The target is rubrerythrin, with the sequence: MVQNDQTAQNLRSAFAGESMAYQRYIVWGEKAKEEGFENVALLFKAIANAEQVHAGNHFRAHANEEGGFLVAGGGEFGYSSTSENLVGAIAGEEGEIEQMYPAYSLVAKDQGESEAVRSFHYALEAEQIHAKLFRDAKEHVDQGQDIELEYVSICQVCGHTVVDDIPEKCPVCGEPSSEFRKFTKQIVSE

The starting minibinder is: SKEERLAQLRQEQRELEQAFNDTNDDILINGHRMSPERKKELRKRLGQLAKQLVKVYKQIRALQ

A model of the two together, with the target as the first chain:
Amino acid sequence: MVQNDQTAQNLRSAFAGESMAYQRYIVWGEKAKEEGFENVALLFKAIANAEQVHAGNHFRAHANEEGGFLVAGGGEFGYSSTSENLVGAIAGEEGEIEQMYPAYSLVAKDQGESEAVRSFHYALEAEQIHAKLFRDAKEHVDQGQDIELEYVSICQVCGHTVVDDIPEKCPVCGEPSSEFRKFTKQIVSE
Amino acid sequence: SKEERLAQLRQEQRELEQAFNDTNDDILINGHRMSPERKKELRKRLGQLAKQLVKVYKQIRALQ
Repeated sequence: MVQNDQTAQNLRSAFAGESMAYQRYIVWGEKAKEEGFENVALLFKAIANAEQVHAGNHFRAHANEEGGFLVAGGGEFGYSSTSENLVGAIAGEEGEIEQMYPAYSLVAKDQGESEAVRSFHYALEAEQIHAKLFRDAKEHVDQGQDIELEYVSICQVCGHTVVDDIPEKCPVCGEPSSEFRKFTKQIVSE
Repeated sequence: SKEERLAQLRQEQRELEQAFNDTNDDILINGHRMSPERKKELRKRLGQLAKQLVKVYKQIRALQ
């Protein structure tokens, strides 16, 4: 439960950014499927769920700040080829959010806002993995190739993202394998 | 006095929080139109402002 106004504002901005990332990745995933990149589409869908987990954690850490707020949230807008959409996904994961989370964490730690610190930490850890996965996806797509994977699993507690495995314990938050949600190619790809 | 020093620190806090929020908002809203060099500059500034805020917060706590 947040007590300090600066961390509360940072949580709201992070919530907005993650919520937009969720929707952008859903839409970009649909584009990837239309272009025949079925596994890139799966990756987008799974990572979109990780962003939902991050947004939810930010929102719950904000919890006792009731009312209406004007909130600035940013994201990389664009809707084009999957190659171009992946530029936006990489930029979002690497640039603004990664830099902002260290700053948000520094303030939250000093203010003793342990729930916010945890929420920012979980997001930051996941973003490094997402950036690597999107970079690999872009490299393949630029050669006219799909990536190779069978499924992606997402820790529903922290958003930790794993390809073709479900860990016995989440290496980020320590929660058991039962907290992971598995994403596979859907009925259409049976 | 302690009261005058505290009031000065609270004013510095408000000014730094405004600068932090303005910098954060600028990156969030305008980042897509910025050069890589400009974005790096603003991200560095955001980190510097966070450190300055922490110093002021500590000074305020020390006087309370």

All structures and binding changes described here are computed predictions, and none has been confirmed by measurement.

In round 1, predicted binding after the binder swaps N24→Q and Y57→F deteriorates sharply. In the starting design, N24 hydrogen-bonds to target Y104, while Y57 rests against target D110 and Q111 and hydrogen-bonds to the latter. The variant cannot be placed reliably on the target. Either the longer amide or the missing hydroxyl could be responsible, and the starting design remains the incumbent.

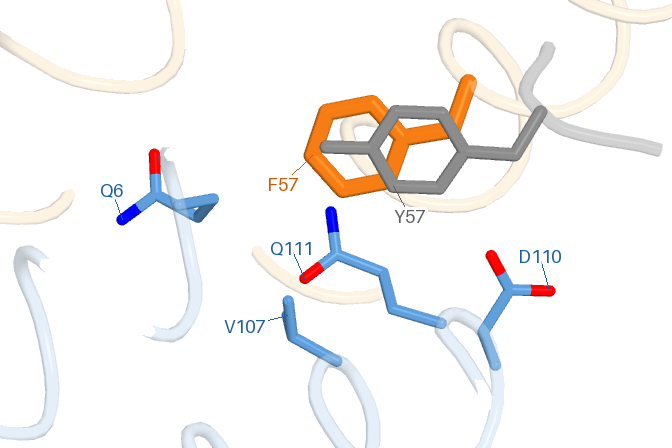
Binder Y57→F near target D110 and Q111, with the old side chain gray, the new one orange and target residues blue. The close-ups each come from a single predicted structure, whose polar contacts are dashed; some don't hold up in repeat predictions, and the text doesn't count them.

Round 2 tries E17→R and A50→V, and the binder's predicted hold is far looser. Binder E17 only grazes target Q6, whereas A50 sits against target A103. No dependable pose emerges for the variant. Branched valine may crowd a close fit between alanines, although the charge reversal cannot be excluded.

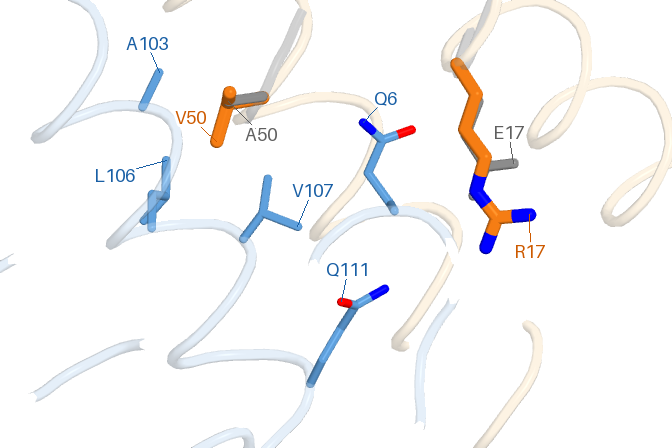
Binder A50→V and E17→R, overlaid on the earlier pose, near target A103 and Q6.

What E17→L and L28→V produce in round 3 is much weaker predicted binding. Binder L28 lies against G74 in a target loop, which the shorter valine might fail to reach. Leucine at binder position 17 also puts a nonpolar group near target Q6. With the variant's placement uncertain, both explanations are tentative.

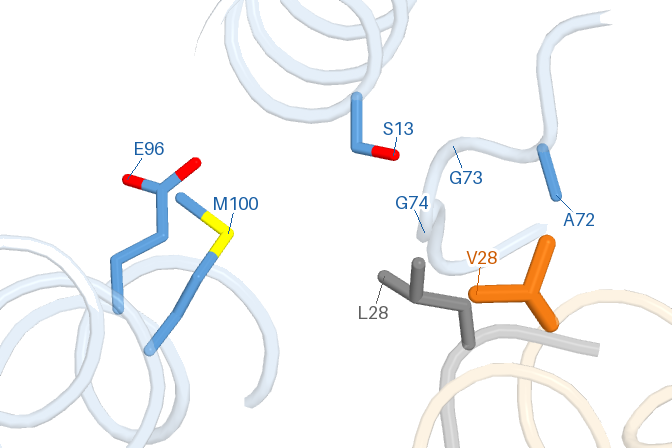
Binder L28→V near target A72, G73 and G74.

In round 4, modelled binding after F20→Y and R61→M deteriorates greatly. Binder F20 nestles among target Q6, A103 and Y104, and R61 forms a salt bridge with target D110. Methionine cannot pair with that charge, and tyrosine adds a hydroxyl that may be hard to accommodate. The variant has no trustworthy pose and is discarded.

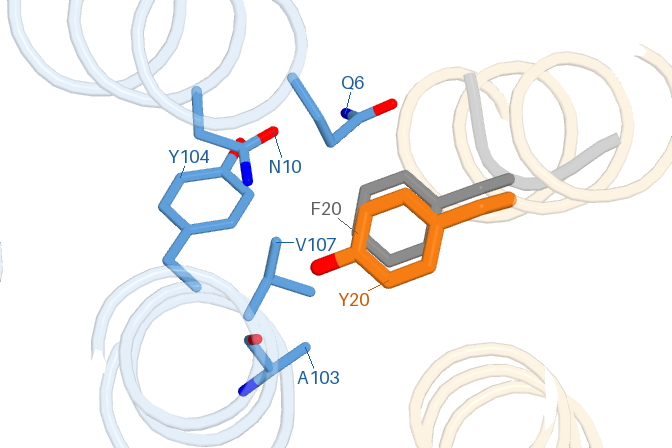
Binder F20→Y near target Q6, A103 and Y104.

Round 5 introduces L28→N and R43→Y, and the predicted hold is tighter. Where leucine simply leaned on target G74, binder N28 hydrogen-bonds to the backbone of target A72 and G74 and lies along A72 to G74. Glycine-rich loops leave their backbone accessible, which plausibly suits an amide. Binder Y43 keeps arginine's contacts with target G95 and Q99. Neither swap is tested alone, and both enter the new incumbent.

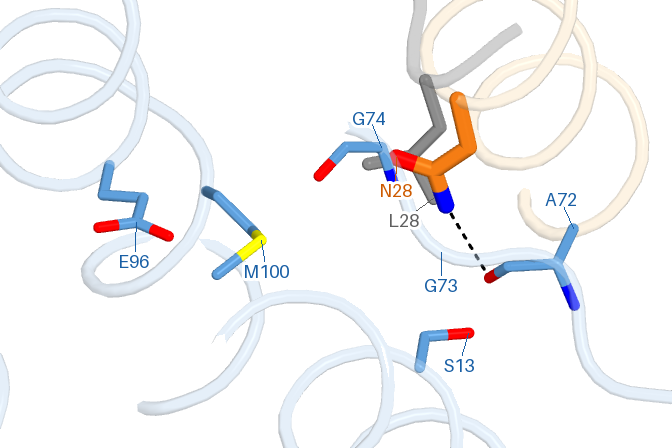
Binder L28→N near target S13, A72, G73 and G74.

In round 6, F20→Y and D25→Y produce far weaker computed binding. Binder Y20 gains a hydrogen bond to target N10 but gives up phenylalanine's contact with target Y104. Binder Y25 settles against target A72, which aspartate only brushed. The lost aromatic packing may outweigh these gains, though the bulk at position 25 could also carry a cost.

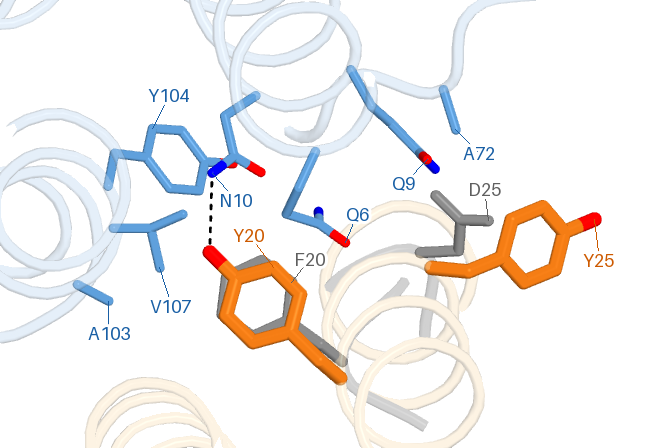
Binder F20→Y and D25→Y near target N10, A72 and Y104.

Predicted binding after E17→N and N21→D, in round 7, deteriorates steeply. Binder N21 hydrogen-bonds to target Q6, while E17 is marginal to the interface. Aspartate replaces an amide that can donate hydrogen bonds with a charged acceptor, a possible mismatch, but the modelled complex is too uncertain to show this.

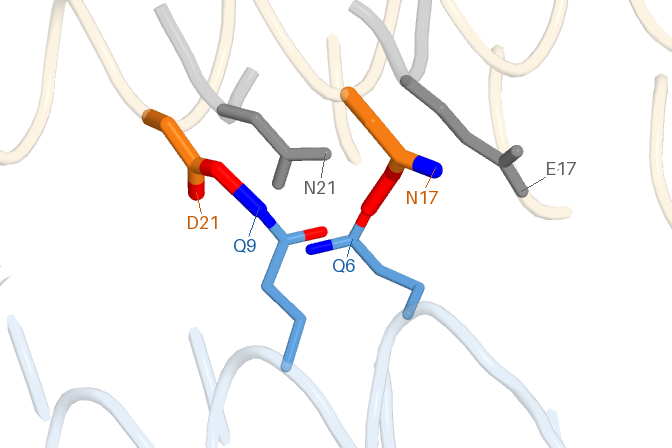
Binder N21→D and E17→N near target Q6 and Q9.

Round 8 combines F20→R with N24→S, and the expected hold is much looser. Both original binder residues lie against target Y104, and N24 also hydrogen-bonds to it. The variant finds no reliable position. Exchanging a ring for a charge while shortening its neighbour probably leaves that tyrosine poorly covered.

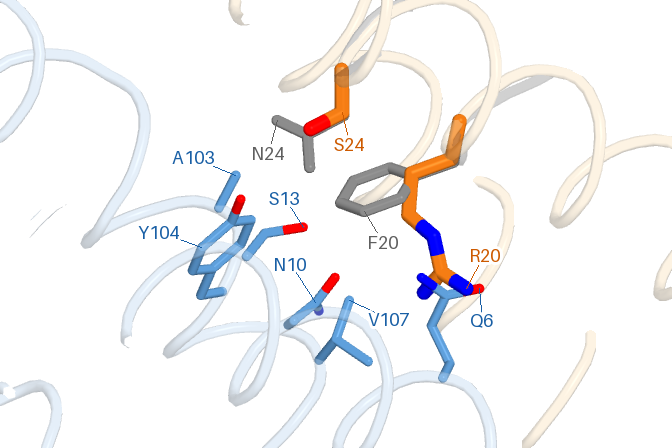
Binder F20→R and N24→S, overlaid on the earlier pose, near target N10 and Y104.

What Y57→N and R61→L produce in round 9 is far weaker predicted binding. Asparagine is probably too small to reproduce the packing of binder Y57 against target D110 and Q111, and leucine cannot maintain the salt bridge to D110. No credible pose is available to check either effect.

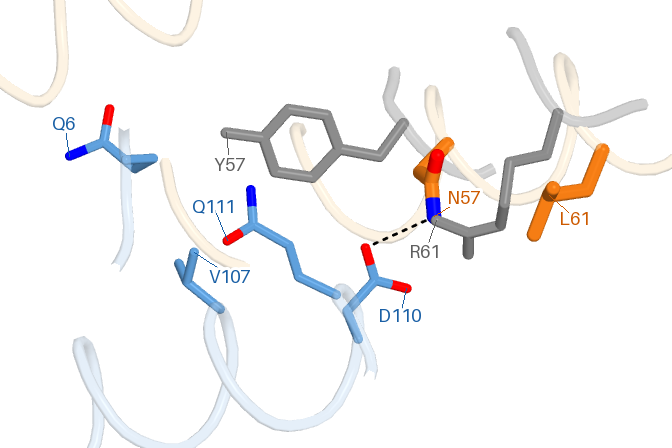
Binder Y57→N and R61→L near target D110 and Q111.

In round 10, computed binding after Y57→E and R61→H deteriorates severely, and the placement is again unresolved. Glutamate would bring negative charge close to target D110, while histidine is shorter than arginine and mostly neutral. This suggests that the site prefers the incumbent's tyrosine and arginine, which stay.

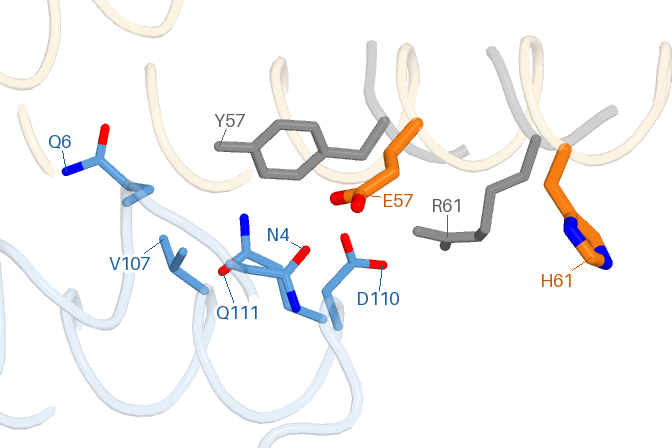
Binder Y57→E and R61→H near target V107, D110 and Q111.

Round 11 tests N24→R and H32→F, and the modelled hold is tighter. Binder R24 still lies against target Y104 but now hydrogen-bonds to target Q9 and N10 instead, presumably through its longer reach. Binder F32 skims target E76, where histidine had no stable contact. Elsewhere, binder I27 and Y43 gain contact with target M100, while N28 loses its bond to the target G74 backbone. The pair shares the credit and is carried forward.

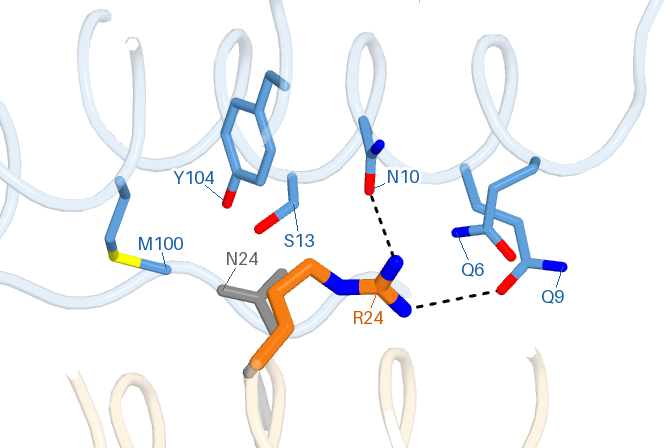
Binder N24→R near target Q9, N10 and Y104.

In round 12, N21→L and N28→S yield much weaker predicted binding. Leucine cannot make the hydrogen bonds of binder N21 to target Q6 and Q9. Serine loses those of N28 to target S13 and the A72 backbone, and scarcely reaches the loop glycines. Binder F20 and R24 also lose interactions with target N10, and I27 with target M100, suggesting that one or both amides steady the surrounding interface.

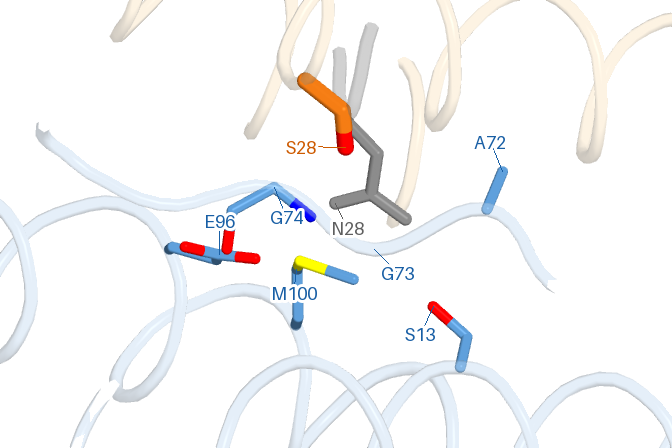
Binder N28→S near target S13, A72, G73 and G74.

Expected binding after F32→H and K51→H, in round 13, remains comparable, and the incumbent stands. Binder H32 grazes target E76 as phenylalanine did, and H51 takes over lysine's contact with target L106. Because position 32 reverts here without evident cost, R24 may have mattered more in round 11, although the accompanying swap prevents a clean separation.

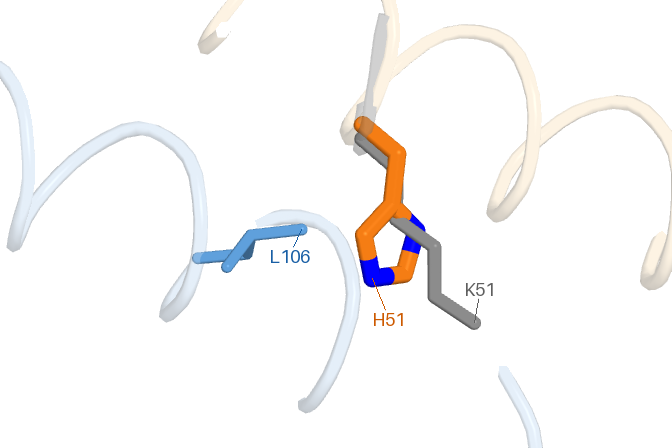
Binder K51→H beside target L106.

Round 14 pairs I29→W with A50→L, and the predicted hold is far looser. Binder I29 and A50 rest against target A72 and A103, respectively. Both swaps add bulk, and the variant has no well-defined pose. Crowding at position 50 would also fit the valine result in round 2, but neither round isolates it.

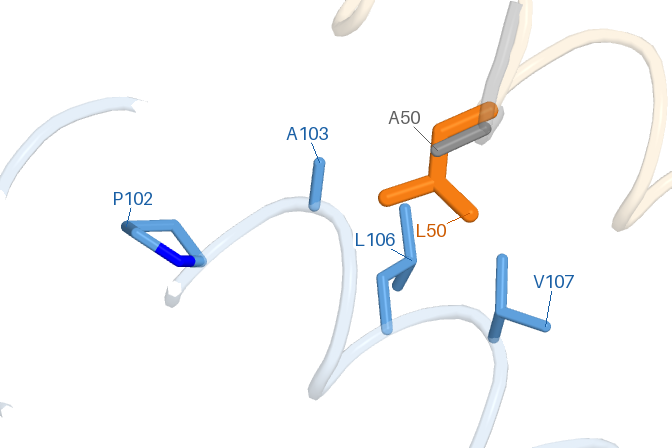
Binder A50→L, overlaid on the earlier pose, near target A103, L106 and V107.

What N21→D and L46→E produce in round 15 is much weaker modelled binding. Binder D21 keeps the hydrogen bond to target Q6 but not to Q9. Binder E46 retains contact with target A103 but loses target M100, as does binder I27, and F20 parts from target A103. A carboxylate probably suits this nonpolar patch poorly, though N21→D, also present in round 7, may contribute.

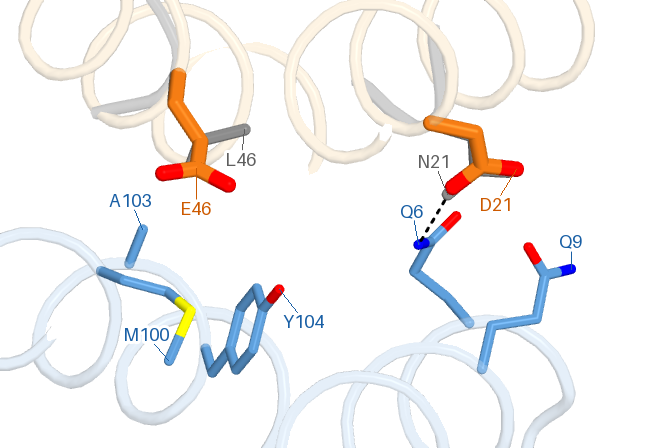
Binder L46→E and N21→D near target Q6, Q9, M100 and A103.

In round 16, predicted binding after R24→Q and L46→I remains comparable, so neither swap is kept. Binder Q24 hydrogen-bonds to target S13 and Y104 in place of Q9 and N10, and lies against M100 and Y104. Binder I46 keeps target M100 but not A103. The new contacts may offset further losses between binder F20, I27 and N28 and target N10, M100 and S13, respectively. Glutamine's acceptance here casts suspicion on Y57→F in round 1, albeit in a different background.

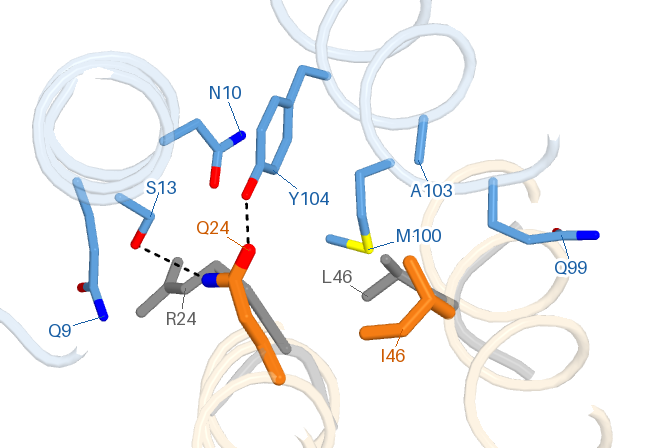
Binder R24→Q and L46→I near target S13, M100 and Y104.

Round 17 applies R33→S and G47→A, and the computed hold is tighter. Binder position 33 has no lasting target contact before or after, and A47 lacks even glycine's faint contact with target A103, so these contacts do not explain the gain. Alanine may stabilize the binder's second helix, but its effect is not isolated. Both swaps are kept.

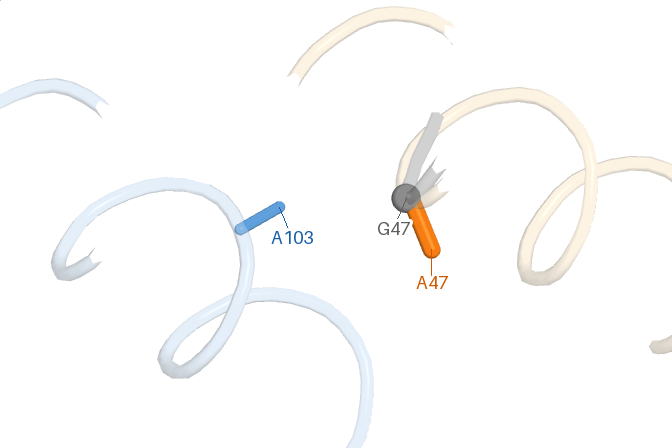
Binder G47→A near target A103.

The best design carries N24→R, L28→N, H32→F, R33→S, R43→Y and G47→A. Its interface is confidently modelled, and it is predicted to bind far better than the start. Its sequence is: SKEERLAQLRQEQRELEQAFNDTRDDININGFSMSPERKKELYKRLAQLAKQLVKVYKQIRALQ

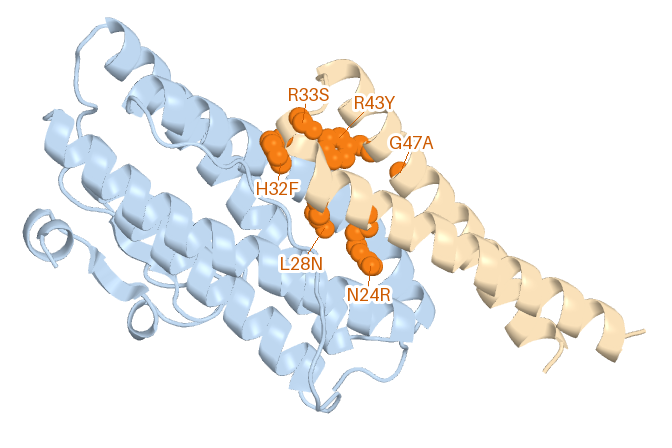
The final complex, with the target pale blue, the binder pale orange and side chains that differ from the start as orange spheres.

The predictions favor a binder that covers target M100, A103 and Y104 with nonpolar groups and surrounds them with hydrogen bonds. On the binder's first helix, this means phenylalanine at 20, asparagine at 21 for target Q6 and Q9, and a long polar residue, arginine or possibly glutamine, at 24 against target Y104. Binder I27 adds cover for target M100, and asparagine at 28 engages target S13 and the backbone of the glycine-rich loop.

On the second helix, the favored design has tyrosine at 43, which in the final model lies against target Q99 and M100 and hydrogen-bonds to the backbone of G95 and E96. It has an aliphatic residue at 46, a small alanine at 50 and valine at 54 against target L106 and D110. Tyrosine at 57 and arginine at 61 meet target Q111 and D110. Binder positions 32 and 51 appear more tolerant.

The predictions argue against tyrosine or arginine at binder position 20, acids at 21 or 46, shorter side chains at 28, extra bulk at 29 or 50, and replacement of Y57 or R61. Since all swaps come in pairs, each single-position preference remains an inference.